An arginine on a surface loop is the landmark of this site on a cytochrome c domain-containing protein from Burkholderiaceae. Our starting design, an 85-residue minibinder, meets it in three ways: with a salt bridge, a hydrogen bond and an aromatic ring.

Target: MKLPVERLRLPACLSALLALMPALPSLGQPAPAAPAADASLRAPQKVAQVCAACHGNTGQSVQKAYPSLAGQNEDYLFKQMRQFQASASGVALRQDATMAAVVEGLGETEMRELAHYFSRQAPARGQADQPHLVEAGKAIYWKGNPSSRLPACVSCHRPNGEGIAPDFPRIGGQQPEYVARQLHAWKSGTRGGPGKLMSLLVPLMTDEEIAAVAQYVAQLH

Starting binder: MSEELKKDIKEVEEKAARVKESPDLMEALLELFSLVYDLQHKRLKEAEGDEEKLRQALEAYEEMAITLHRAYDFYSDEKARQARQ

Predicted complex (target, then binder):
């Protein structure tokens, strides 16, 4: 039971025993990793025909201008496609010429199938492309800004940016250019409107805070 | 969850319920938003350096955030209904 006195000075022997006990590592595992892609789910034909050129075959976008859709909340994706479609007044609730053209003529069943497919894909792992902004973005994400009464983003989007289904989308791992562009759209009013919570929140942000938080959320997973 | 956080959730729920009866819906929503902000700011500050308090505060805020969002959705739906008349 006791080691000899010379061996009781062990750091190396104890370190080796810890290395030889891989059954101990991982027993106190963190929260489960993001769900793996559902390999049994076949892509609707519209994915390869229309969506994938910008969003990727699984919704993991590789182009900074286009958002990832992989692992996004299903009802959120469906709602966004509906909002890109022209309303009875001829004006879409969410304006984007490219997406309006893509979703033109899609029926509800097809939009639900697309939303279901992308929502079941593994979330994208994004990167900050301006890493010097990440710490400032983290401060905004976790603490908001008391001077402007900007609330912390984490309360609705969670520590890893996964959001809260169905109302709060995933923003973790998203393209930073897309996030910044959407925050600017919320701030200017080209996205949203009265009675939308984000339309209240984002005007409290400075352009510097928008840039910084966009970089921080891009590297969340 | 702490009894303080349960009281916070209840306070937000009660205020949200009164929004529908307010003569000025947007003013009531802004007061609800202000309440949720004040509670978030207080509890996140109290949780600094305490991982378990932080986790509990974030769980409580998910419920308050959902309540807040639904109250704002009510406003949007009510405005859409009035515009059709």
């Amino acid at each position: 039971m006791k080691l000899p006195v010379e061996r009781l000075r062990l750091p190396a022997c104890l370190s080796a025993l810890l290395a030889l006990m891989p059954a101990l590592p991982s027993l106190g595992q963190p929260a489960p990793a993001a769900p793996a892609a559902d390999a049994s789910l076949r892509a609707p034909q519209k994915v390869a025909q229309v969506c994938a050129a910008c969003h990727g075959n699984t919704g993991q976008s590789v182009q900074k201008a286009y958002p990832s859709l992989a692992g996004q909340n299903e009802d959120y994706l469906f709602k966004q496609m509906r909002q890109f479609q022209a309303s009875a007044s001829g004006v879409a609730l969410r304006q984007d010429a490219t997406m309006a053209a893509v979703v033109e003529g899609l029926g509800e069943t097809e939009m639900r199938e697309l939303a279901h497919y992308f929502s079941r894909q593994a979330p994208a792992r994004g990167q900050a492309d301006q890493p010097h902004l990440v710490e400032a973005g983290k401060a905004i994400y976790w603490k908001g800004n008391p001077s402007s009464r900007l609330p912390a983003c984490v309360s609705c989007h969670r520590p890893n940016g996964e959001g809260i289904a169905p109302d709060f989308p995933r923003i973790g791992g998203q393209q930073p250019e897309y996030v910044a562009r959407q925050l600017h759209a919320w701030k200017s009013g080209t996205r949203g409107g009265p009675g939308k919570l984000m339309s209240l929140l984002v005007p409290l942000m400075t352009d510097e805070e928008i840039a910084a938080v966009a970089q921080y959320v891009a590297q969340l997973h | 969850m702490s009894e303080e956080l349960k009281k916070d959730i209840k306070e937000v729920e009660e205020k949200a319920a009164r929004v529908k009866e307010s003569p000025d819906l947007m003013e009531a929503l802004l007061e609800l938003f202000s309440l949720v902000y004040d509670l978030q700011h207080k509890r996140l500050k109290e949780a600094e350096g305490d991982e378990e308090k932080l986790r509990q505060a974030l769980e409580a805020y998910e419920e308050m955030a959902i309540t807040l969002h639904r109250a704002y959705d009510f406003y949007s739906d009510e405005k859409a209904r009035q515009a059709r008349q």

That arginine is the target's Arg149, and the binder's second helix runs along its loop. The third helix reaches from target Trp142, past Phe168, to the region around Gly195. All structures here are computed, and every binding verdict is a prediction from a modeled interface, not a measurement. Each round mutates the best design so far, which we call the parent sequence.

## Round 1: A65I

Binder Ala65, on helix 3, rests against target Phe168. Change it to isoleucine, and the predicted hold on the target is looser. Ile65 only grazes target Ser155 and Cys156, the binder shifts, and its Phe33 loses three hydrophobic partners. The branched side chain probably does not fit the original arrangement.

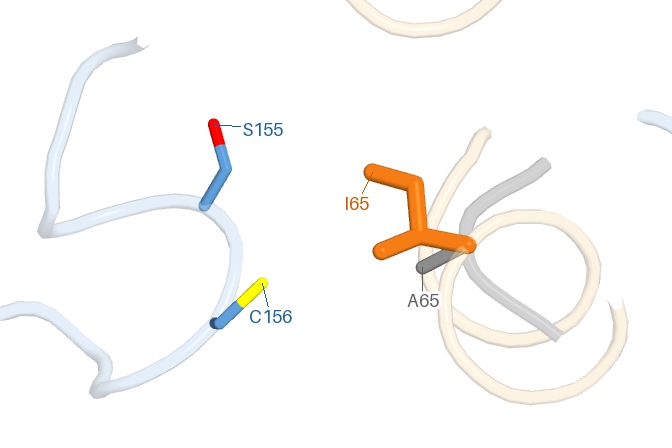
A65I, with the old binder laid onto the new pose: old side chain gray, new one orange, and target Ser155 and Cys156 blue. In every panel, a dashed line is a polar contact in that particular model; the text counts only contacts that most of the models share.

## Round 2: I66F

Binder Ile66 lightly brushes target Ile164 and Phe168. The I66F mutant is classified as strongly affinity-reducing in the prediction. The ring packs against both residues, but binder Ser76 loses its hydrogen bond to the backbone of target Gly195, and binder Gln40 stops packing on target Ala152. Better local contact may come at a cost elsewhere.

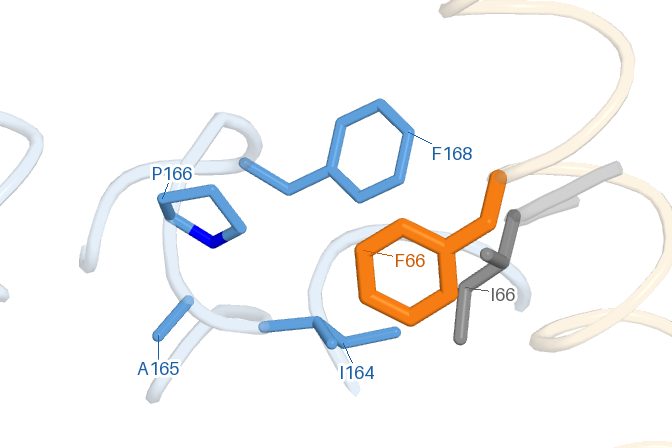
I66F beside target Ile164, Ala165, Pro166 and Phe168.

## Round 3: Y37E+Y75R

Binder Tyr37 lies along target Arg149, Leu150 and Pro151, while binder Tyr75 covers target Pro194 and Gly195. Compared with the parent sequence, Y37E+Y75R produces much looser predicted binding. The pose shifts: Glu37 keeps Pro151 and hydrogen-bonds to the backbone of target Ala152, but Arg75 finds no lasting partner. Rings likely suit these proline-bearing loops better than charges, though the two effects cannot be separated.

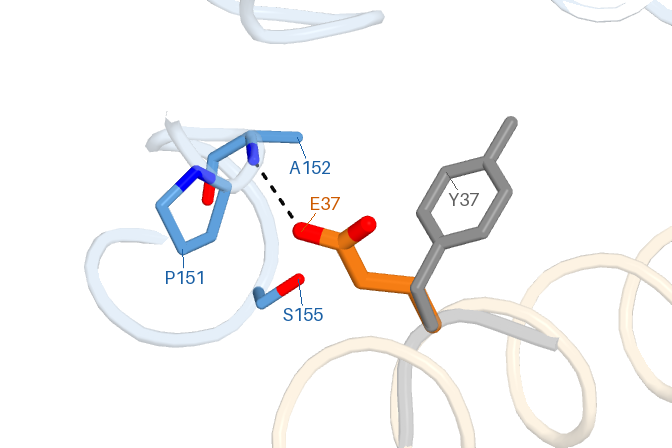
Y37E near target Pro151, Ala152 and Ser155, with the old binder laid onto the new pose.

## Round 4: F33I+E62S

Binder Phe33 sits among target Pro151, Leu200 and Leu201. Binder Glu62 forms a salt bridge with target Arg158 and leans on Ile164. With both changed, the modeled hold is far looser, and no reliable bound arrangement emerges. Shrinking a hydrophobic anchor while removing a charge pair may be too much at once.

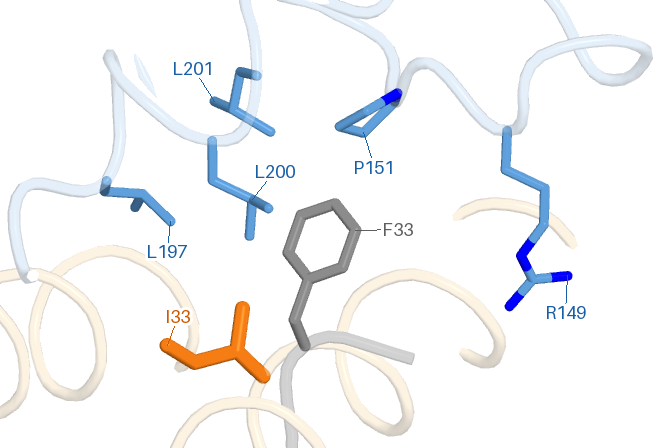
F33I laid onto the earlier pose, among target Pro151, Leu197, Leu200 and Leu201.

## Round 5: F33L+Y37E

Binder Phe33 and Tyr37, a turn apart on helix 2, share target Pro151. This double mutant is predicted to be strongly affinity-reducing. It cannot be placed on the target with confidence, so its contacts are unknown. Losing both rings plausibly strips the proline of its nonpolar cover.

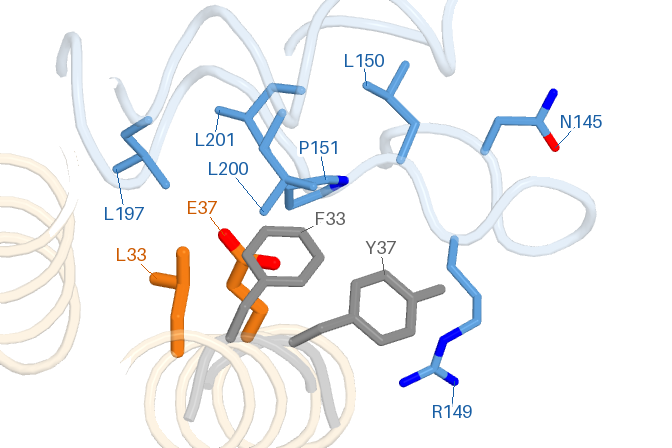
F33L+Y37E laid onto the earlier pose, near target Arg149, Leu150, Pro151 and Leu200.

## Round 6: Y72R

Binder Tyr72, on helix 3, touches target Gly195, Leu197 and Leu200. Against the parent sequence, Y72R gives much looser computed binding, with no trustworthy pose. A long, positively charged side chain is probably a poor match for two leucines and the neighboring target Lys196.

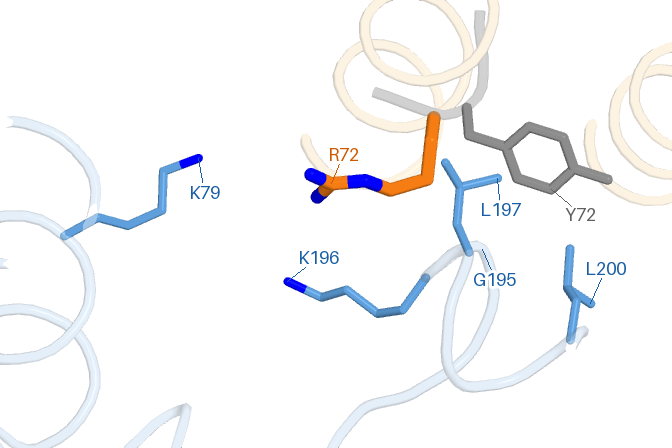
Y72R with target Gly195, Lys196, Leu197 and Leu200.

## Round 7: A65Y+Y75F

Binder Ala65 contacts target Phe168, and binder Tyr75 contacts target Pro194 and Gly195. The expected effect of changing both is a looser hold. Tyr65 packs against target Ser155 and Cys156, Phe75 only skims Gly195, and binder Gln40 and Ser76 lose their hydrogen bonds to the target backbone. Bulk at position 65 is again a suspect, although the missing hydroxyl at 75 could contribute.

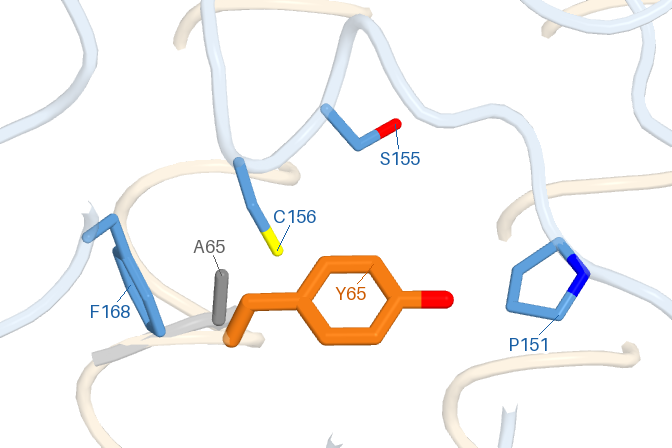
A65Y near target Pro151, Ser155, Cys156 and Phe168.

## Round 8: A65F+I66F

Binder Ala65 leans on target Phe168, while its neighbor Ile66 just reaches Phe168 and Ile164. The predicted classification for two phenylalanines here is affinity-reducing. Phe65 meets target Ser155 and Cys156, Phe66 meets Ile164 and Phe168, and binder Asp73 gains a salt bridge with target Lys196. Yet binder Ser76 again loses its bond to target Gly195, suggesting that the rings disturb how helix 3 sits.

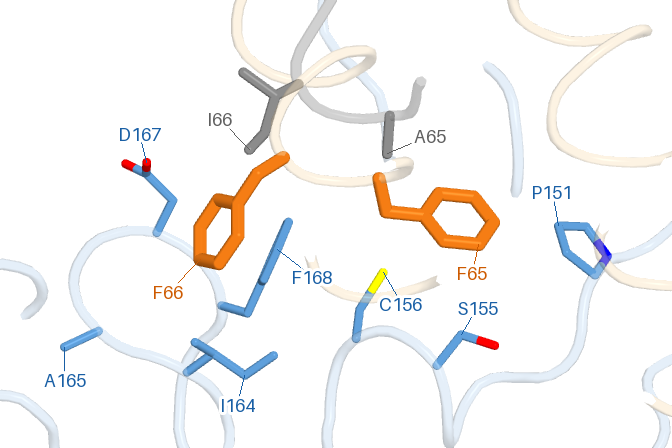
A65F+I66F with target Ser155, Cys156, Ile164 and Phe168.

## Round 9: Q40R

Binder Gln40, on helix 2, packs against target Pro151 and Ala152 and hydrogen-bonds to both Ser155 and the Ala152 backbone. Q40R produces far looser predicted binding than the parent sequence, and no convincing complex forms in the model. Glutamine's amide can both donate and accept hydrogen bonds. Arginine's longer side chain only donates, so it likely cannot stand in.

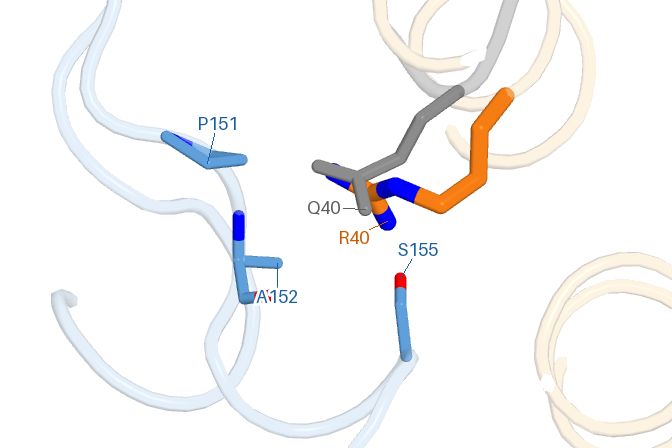
Q40R laid onto the earlier pose, beside target Pro151, Ala152 and Ser155.

## Round 10: F33I+L44Y

Binder Phe33 engages target Pro151, Leu200 and Leu201, whereas binder Leu44 hardly reaches target Trp142 and Ala152. After both changes, the modeled hold is neither appreciably tighter nor looser, so the parent sequence stays. Ile33 keeps all three partners, and Tyr44 packs on target Val154 and hydrogen-bonds to Ser155. Either isoleucine is tolerated at 33, which would implicate E62S in round 4, or the tyrosine offsets its cost.

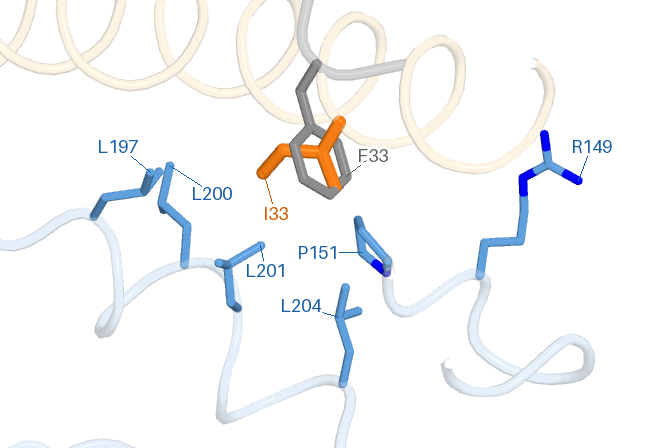
F33I among target Pro151, Leu197, Leu200, Leu201 and Leu204.

## Round 11: L68Q

Binder Leu68, on helix 3, lies against target Leu197. The glutamine mutant is computed to be strongly affinity-reducing, and its position on the target is uncertain. A polar amide pressed against leucine would give up water without gaining a hydrogen bond, which may explain the penalty.

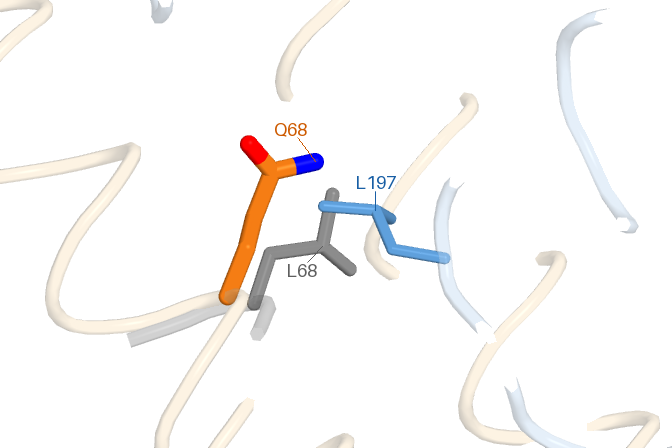
L68Q next to target Leu197.

## Round 12: L44I

Binder Leu44, on helix 2, makes only glancing contact with target Trp142 and Ala152. Compared with the parent sequence, L44I gives much looser predicted binding. Ile44 grazes the same pair plus Ser155, while binder Ser34 loses its hydrogen bond to target Arg149, and binder Gln40 and Tyr72 lose some packing. Branching near the backbone may unsettle the helix, but the local contacts do not explain so large a drop.

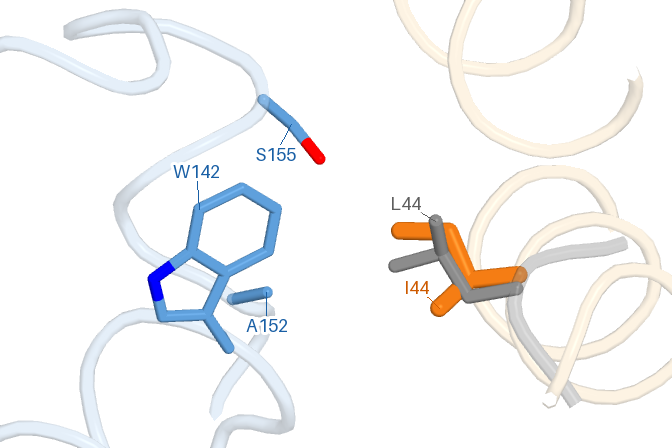
L44I near target Trp142, Ala152 and Ser155.

## Round 13: Y72S

Binder Tyr72 spreads its ring across target Gly195, Leu197 and Leu200. Change it to serine, and the predicted hold is much tighter. Y72S joins the parent sequence.

Ser72 hydrogen-bonds to the backbones of Gly195 and Leu197 while still touching Leu197. On helix 2, binder Met26 gains target Pro194, and binder Leu29 gains Gly195 and Leu200, although binder Leu30 leaves Leu200 and Ser76 gives up its Gly195 bond. A short hydroxyl side chain seems to let this target loop nestle in where tyrosine or arginine would crowd it.

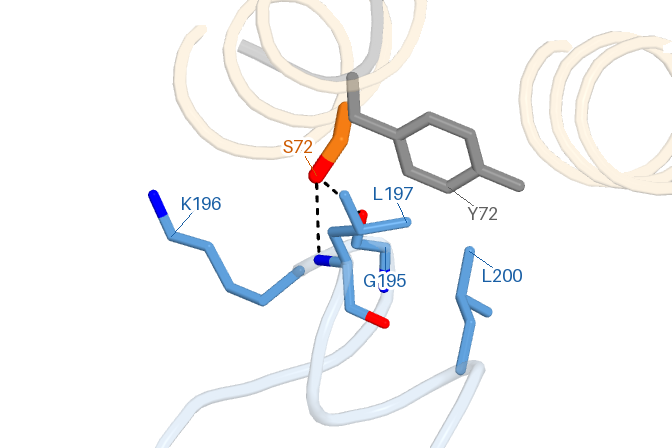
Y72S with target Gly195, Lys196, Leu197 and Leu200.

## Round 14: Q40Y+L58N

Binder Gln40 hydrogen-bonds to target Ala152 and Ser155, and binder Leu58 rests on target Val154. The double mutant's predicted classification is strongly affinity-reducing, with no dependable pose to inspect. Tyrosine probably cannot reproduce the amide's bonds, and asparagine is a poor partner for valine. Either could be responsible.

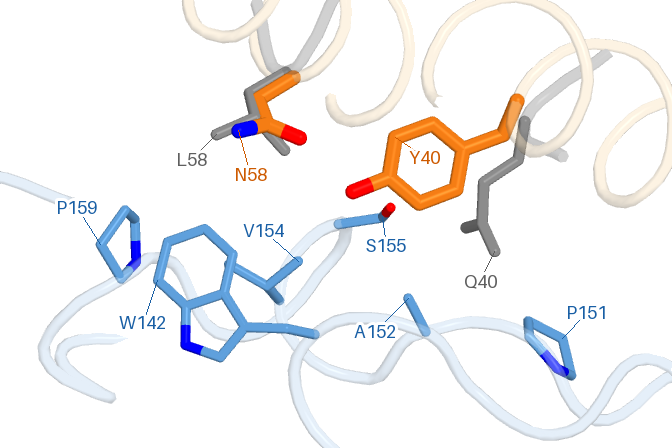
Q40Y+L58N laid onto the earlier pose, near target Ala152, Val154, Ser155 and Pro159.

## Round 15: V36F+Y61I

Binder Val36, on helix 2, has no consistent target contact, while Tyr61, on helix 3, packs against target Ser155. V36F+Y61I produces tighter modeled binding than the parent sequence, and both mutations are carried forward.

Phe36 lightly touches target Pro151, Ser155 and Cys156, and Ile61 keeps Ser155. Binder Leu44 and Ile66 now pack on target Val154 and Ile164, respectively, while binder Phe33 and Gln40 shed some packing. Moving bulk from one helix to the other may improve the overall fit, but neither mutation can be credited alone.

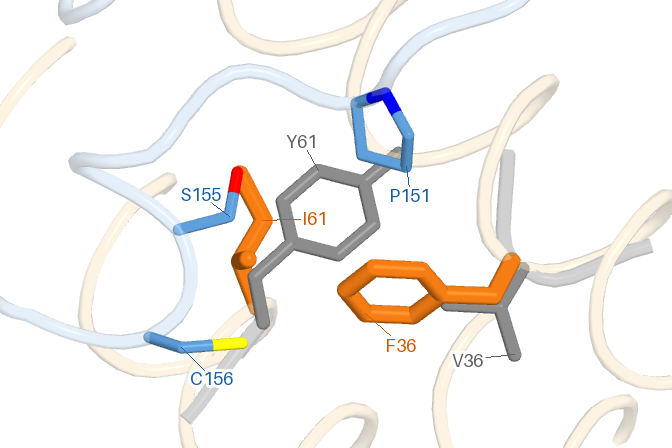
V36F+Y61I around target Pro151, Ser155 and Cys156.

## Round 16: I66W

Binder Ile66 now rests on target Ile164. With tryptophan in its place, the expected hold is about the same, and the parent sequence is kept. Trp66 spans the target loop from Ile164 to Phe168. Binder His69 gains a hydrogen bond to target Asp167 but loses touch with Leu197. The contacts do not reveal why this ring is tolerated when phenylalanine was costly in round 2, though the parent sequence has changed since then.

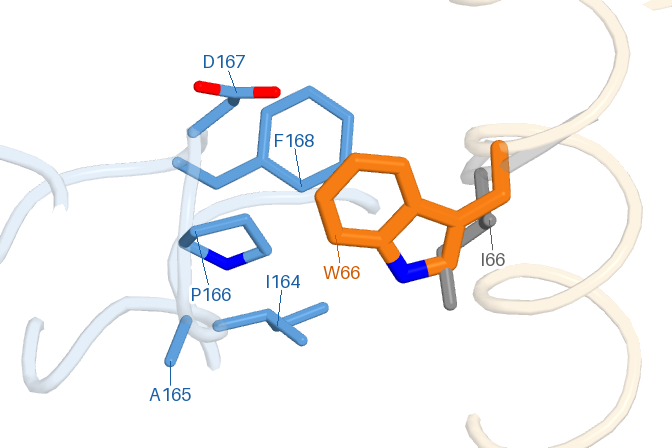
I66W along target Ile164, Ala165, Pro166, Asp167 and Phe168.

## What this target wants

The best design comes from round 15 and carries V36F+Y61I+Y72S. It has a confidently modeled interface and is predicted to bind far better than the start.

Final binder: MSEELKKDIKEVEEKAARVKESPDLMEALLELFSLFYDLQHKRLKEAEGDEEKLRQALEAIEEMAITLHRASDFYSDEKARQARQ

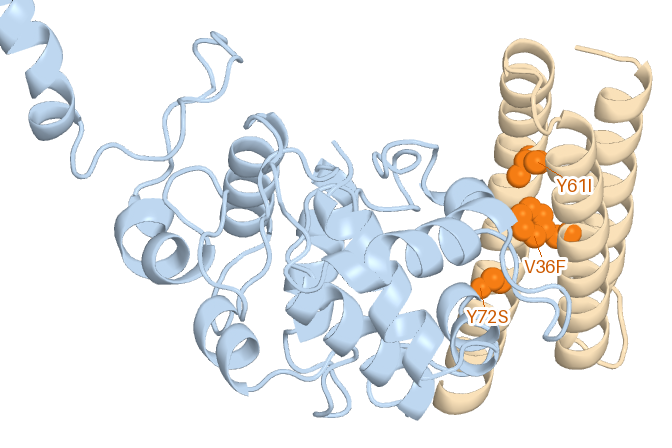
The final complex, with the target pale blue, the binder pale orange, and the side chains changed by V36F+Y61I+Y72S as orange spheres.

On helix 2, the predictions favor nonpolar cover for target Pro151 and the nearby leucines, supplied by a hydrophobic residue at binder position 33 and a tyrosine at 37. Polar contacts frame that patch: binder Ser34 and Asp38 engage target Arg149, and binder Gln40 bonds to target Ala152 and Ser155. Leucine is preferred to isoleucine at 44, and Phe36 is favored in combination with Ile61.

On helix 3, they favor keeping leucines at 58 and 68 against target Val154 and Leu197, glutamate at 62 opposite target Arg158, and a small alanine at 65. The evidence for 37, 58 and 62 comes only from paired mutations. The clearest predicted gain is serine at 72, bonding to the target backbone at Gly195 and Leu197.

The predictions argue against bulk at 65, arginine at 40 or 72, a polar amide at 68, and trading the loop-covering tyrosines for charges. Large rings at 66 add contacts without improving predicted binding, so judge each side chain by how the whole binder sits around it.